A leucine on one strand of NAD kinase (nadK) from Syntrophomonas wolfei subsp. wolfei sits cupped by the light-chain tyrosines of our starting antibody Fv. All structures and binding effects here are computational predictions, not measurements.

Target sequence: MKIILVNNRFKENTEKKAQEIAGQLSALNVEVIIDNGLDEPYAGTVDFIMVLGGDGTMLRAARRYGQRAIPVLGVNMGTVGFLSNIEINELAEYLPLILREEYSLEARMMLEVAVFQQQSLLTRVFCLNELLLRSNSPRMLSFALEISGQKLEPYRGDGLIVSTTTGSTAYSLSAGGPIADPQLDAFIVTPVASHIINKRPLVVSPEREISLHLLEEREAIIGIDGQIKMDFGAENRVLIKRAPHPLLMVNLKAKPFFTSIDRSLQRQ

Starting Fv: VH: QVQLQQWGAGLLKPSETLSLTCAVYGGSFSGYYWSWIRQPPGKGLEWIGEIWHEGSTNYNPSLKSRVTISVETSKNQFSLKLSSVTAADTAVYYCAREGFLHWTPYGMDVWGRGTLVTVSS VL: DIEMTQSPDSLAVSLGERATINCRSSQSVLYKSYNKNYLAWYQQNPGQPPKLLIYWASTRESGVPDRFSGSGSGTDFTLTISSLQAEDVAVYYCQQYYTTPRTFGQGTKVEIK

That leucine is target L122. The light chain also reaches target M230, while the heavy chain covers target L121 and R124. Numbering runs sequentially along each chain, and each design is compared with the incumbent, the best so far.

## Light 31 and 38

Can aliphatic side chains replace rings in CDR-L1, with light Y to I at position 31 and Y to L at position 38? Predicted affinity is far lower. Both tyrosines rest against target L122, and light Y38 hydrogen-bonds to its backbone, which a leucine side chain cannot do. The mutant cannot be placed reliably, and neither mutation can be blamed alone.

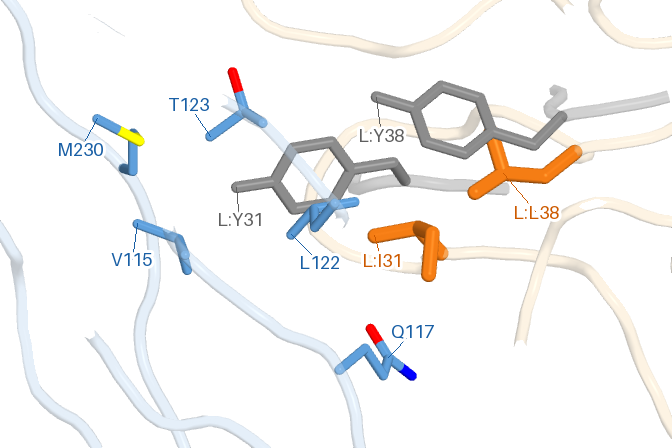
Light positions 31 and 38, old tyrosines gray and new I and L orange, near target L122 and T123 in blue. The close-ups each come from a single predicted structure, whose polar contacts are dashed; only those that persist from model to model count as bonds in the text.

## Heavy 52 and 106, light 32

What follows from heavy W to Y at position 52, heavy Y to F at position 106 and light K to R at position 32? This design far outperforms the start in silico and becomes the incumbent.

In CDR-H2, heavy W52 only leans on target R124; Y52 keeps that contact and adds a hydrogen bond. Heavy F100 also gains contact with target R124, and heavy W103 with target R64. A ring bearing a hydroxyl suits arginine, and the other mutated residues make no lasting contact, so Y52 is the likeliest contributor, though it is not tested alone.

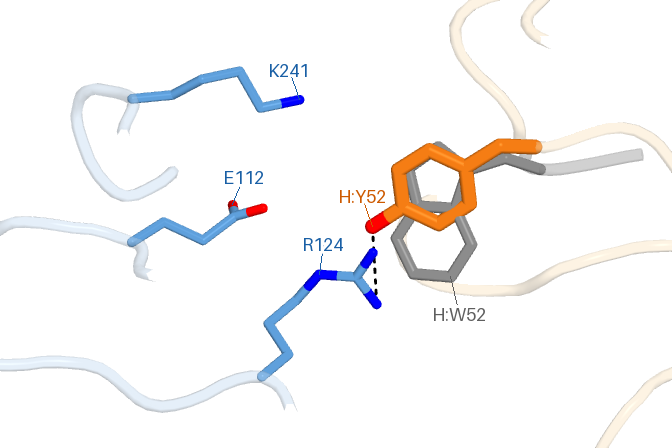
Heavy W to Y at position 52, with target E112, R124 and K241.

## Heavy 54, 100 and 103, light 100

How about heavy E to D at position 54, F to W at position 100 and W to F at position 103, plus light T to H at position 100? The design underperforms badly in silico.

Heavy D54 retains the salt bridge to target K241, and heavy W100 adds contact with target T123. Heavy F103 keeps its backbone bonds but gives up packing against target P41, R64 and R124, reaching I228 instead. Light H100 bonds to target S120, while light Y98 and R102 stop doing so. The smaller ring or the rearranged bonds may be responsible.

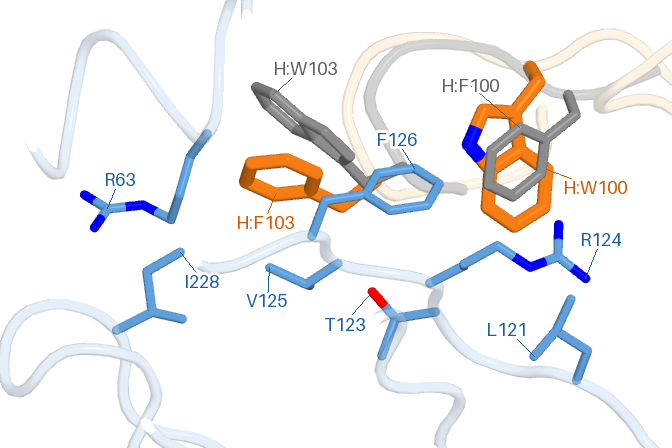
Heavy W to F at position 103 and F to W at position 100, with target L121, R124 and V125.

## Heavy 56, 100, 101 and 106

What if the heavy chain takes S to E at position 56, F to L at position 100, L to K at position 101 and F back to Y at position 106? Predicted affinity is higher, and all four carry forward.

Heavy F100 lay against target L121 and R124, whereas L100 just grazes L121. Heavy E56 approaches the like-charged target E209, and positions 101 and 106 hold no steady contact. The gain may come from CDR-H3 resettling: heavy W103 loses some contacts, but heavy T104 now bonds to target T123 and heavy P105 meets target L121.

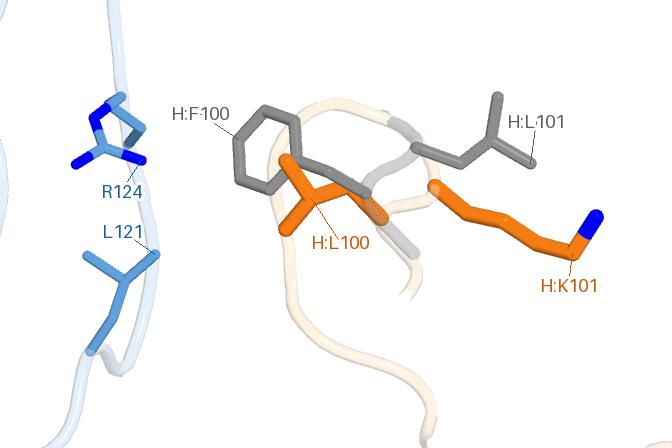
Heavy F to L at position 100 and L to K at position 101, with target L121 and R124.

## Heavy 56 and 101, light 32

Do heavy E to D at position 56, heavy K to R at position 101 and light R to K at position 32 matter? Predicted affinity is about the same, so the incumbent stays. Every charge is preserved, and none of the new side chains engages the target, although the shorter D56 no longer sits near target E209.

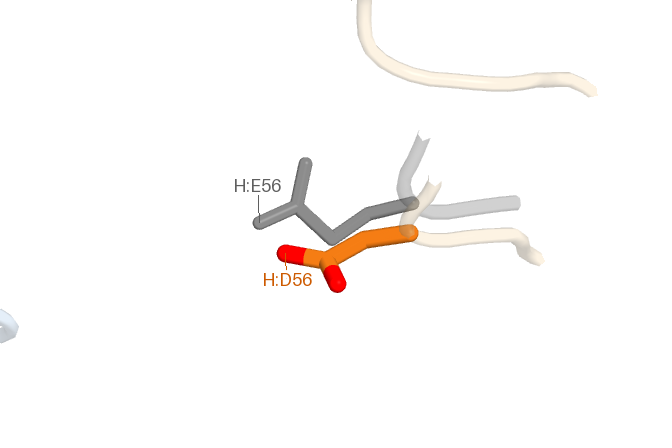
Heavy E to D at position 56, with no target residue close enough to draw.

## Heavy 56 and 102, light 100

What happens when heavy E to D at position 56 joins heavy H to Q at position 102 and light T to L at position 100? The design roughly ties in silico and is not kept. Heavy Q102 trades histidine's hydrogen bond to target E40 for contact with P41. Light L100 extends from target S120 to Q119, whose backbone loses its bond to heavy N58. Gains and losses may cancel.

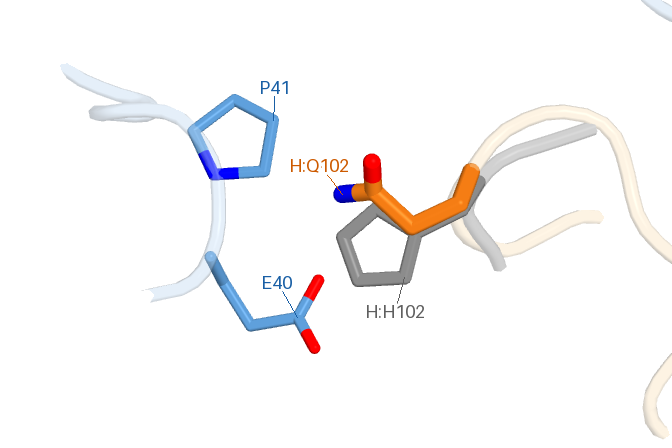
Heavy H to Q at position 102, with target E40 and P41.

## Light 33, 38 and 98

How does the light chain take S to W at position 33, Y to M at position 38 and Y to S at position 98? Predicted affinity is much lower. In the incumbent, both tyrosines flank target L122, and light S33 bonds to the backbone of target D231. No dependable pose emerges for the mutant, so lost rings and added bulk are only plausible causes.

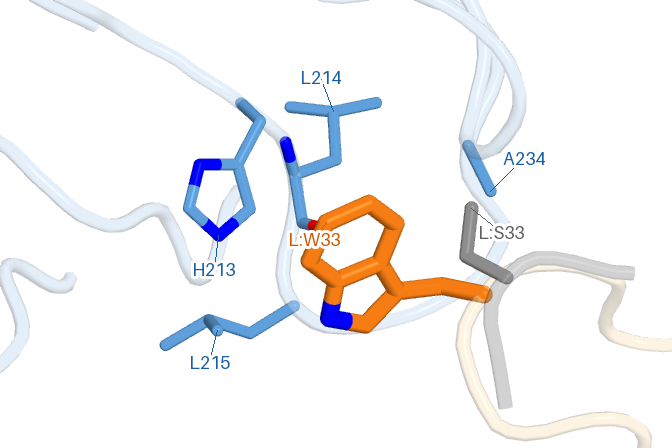
Light S to W at position 33, the old binder overlaid on the new pose, with target H213, L214, L215 and A234.

## Heavy 50 and 56

What comes of heavy E to Q at position 50 with E to D at position 56? Predicted affinity hardly moves, and the incumbent stands. Position 50 has no stable target contact, charged or neutral, and withdrawing position 56 from target E209 again brings no evident benefit.

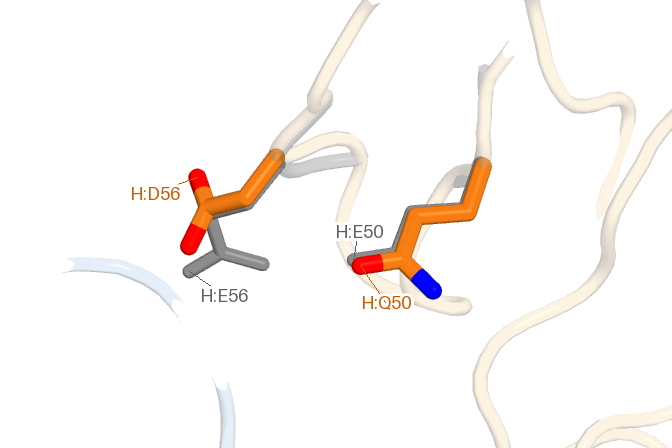
Heavy E to Q at position 50 and E to D at position 56, with no target residue in drawing range.

## Heavy 35 and 56, light 100

And heavy S to T at position 35, heavy E to D at position 56 and light T to V at position 100? This design runs about level in silico and is set aside. Neither new heavy residue engages the target. Valine, shaped like threonine but nonpolar, touches target Q119 as well as S120, to no apparent advantage.

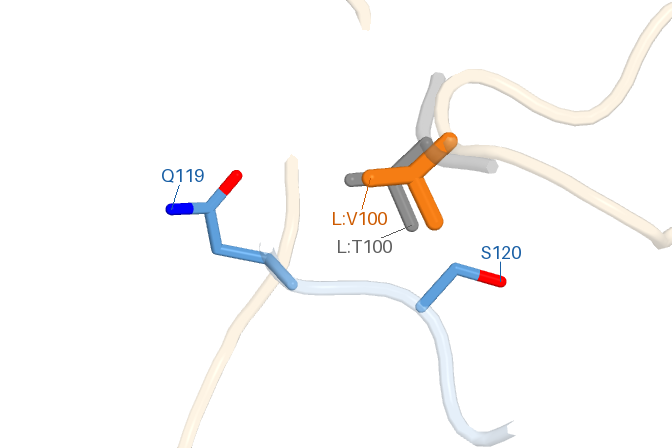
Light T to V at position 100, with target Q119 and S120.

## Heavy 50 and 102, light 100

What about combining heavy E to Q at position 50, heavy H to Q at position 102 and light T to L at position 100? Predicted affinity is slightly higher, making this the incumbent.

Heavy Q102 only brushes target E40, to which histidine bonded, while light L100 spans target Q119 and S120. Heavy Q50 stays out of contact, and heavy E56 no longer crowds target E209. Each mutation has appeared in a tied design, and the contacts do not clearly explain this small gain.

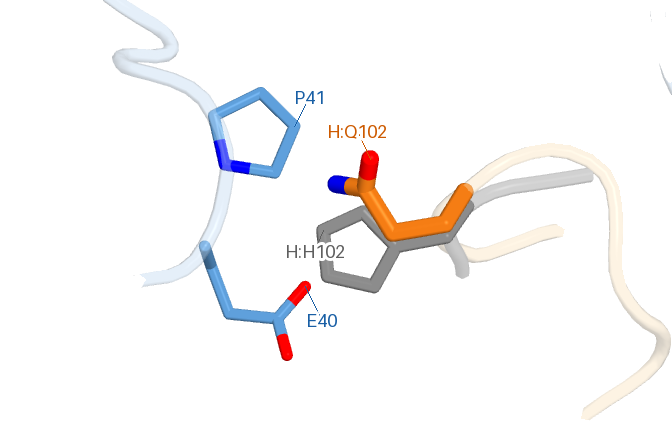
Heavy H to Q at position 102, beside target E40 and P41.

## Light 33

How does light S to Y at position 33 fare alone? It underperforms the incumbent in silico. The ring lies along target I228, K229 and M230, but serine's bond to the D231 backbone disappears, and light Y34 loses contact with target M230. A small polar residue seems to fit better here.

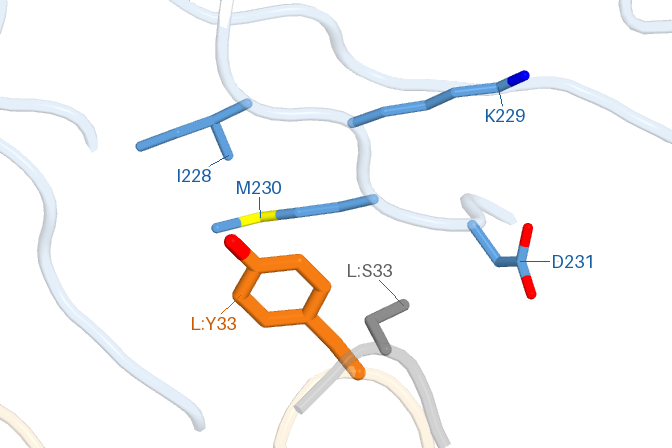
Light S to Y at position 33, with target I228 through D231.

## Light 102

What does light R to N at position 102 do? Predicted affinity is slightly lower. This CDR-L3 arginine hydrogen-bonds to target S120, and asparagine, probably too short, loses the contact. Heavy E56 also returns toward target E209.

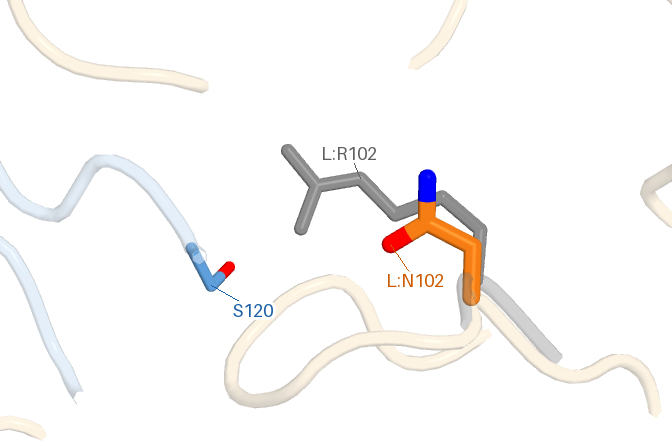
Light R to N at position 102, with target S120.

## Heavy 56, light 99 and 100

Where do heavy E to D at position 56, light T to K at position 99 and light L to V at position 100 lead? To a near tie in silico, leaving the incumbent in place. Light K99 rests on target Q117, which threonine only skimmed, and V100 keeps leucine's contacts. Heavy N58 regains its bond to target Q119 without evident reward.

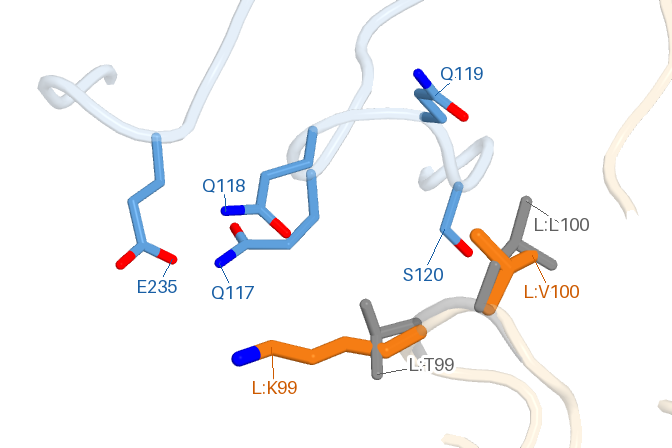
Light T to K at position 99 and L to V at position 100, with target Q117, Q119 and S120.

## Heavy 56

What is the effect of heavy E to D at position 56 by itself? Predicted affinity is essentially unchanged, and E56 stays. Neither acid holds a steady target contact in this background, which may be why length matters little.

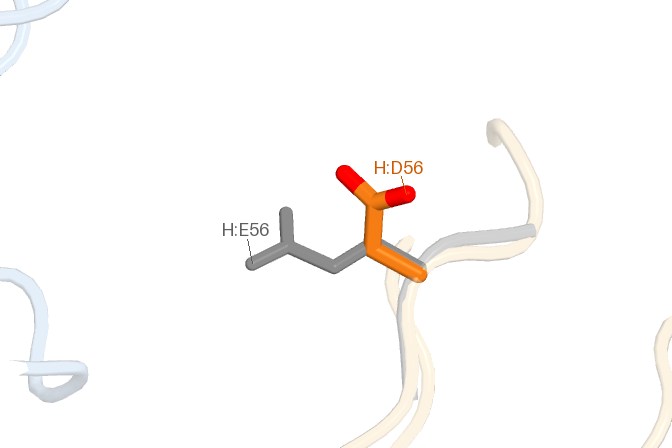
Heavy E to D at position 56, with no target residue near enough to show.

The best design overall is the incumbent formed by mutating heavy 50, heavy 102 and light 100. It far outperforms the start in silico, with a confidently modelled interface, and carries heavy Q50, Y52, E56, L100, K101 and Q102, plus light R32 and L100.

Final Fv: VH: QVQLQQWGAGLLKPSETLSLTCAVYGGSFSGYYWSWIRQPPGKGLEWIGQIYHEGETNYNPSLKSRVTISVETSKNQFSLKLSSVTAADTAVYYCAREGLKQWTPYGMDVWGRGTLVTVSS VL: DIEMTQSPDSLAVSLGERATINCRSSQSVLYRSYNKNYLAWYQQNPGQPPKLLIYWASTRESGVPDRFSGSGSGTDFTLTISSLQAEDVAVYYCQQYYTLPRTFGQGTKVEIK

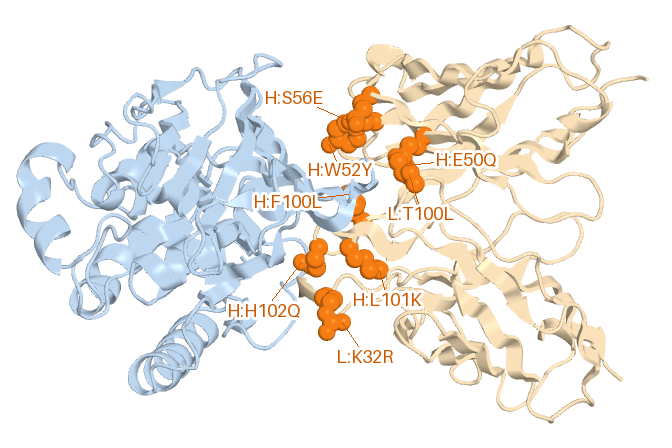
The final complex, target pale blue and binder pale orange, with side chains that differ from the start as orange spheres.

The predictions favor a binder that grips target S120 through R124 with rings and hydrogen bonds. At target R124, that means tyrosine at heavy 52 and probably tryptophan at heavy 103. Around target L122, it means tyrosines at light 31, 38 and 98, although these are only mutated in groups. Light 33 favors a small hydrogen-bonding side chain, light 102 favors arginine's reach to target S120, and an acid at heavy 54 pairs with target K241. Heavy 56 tolerates either acid, and light 100 accepts T, V or L. The predictions argue against stripping the light-chain tyrosines or adding bulk at light 33.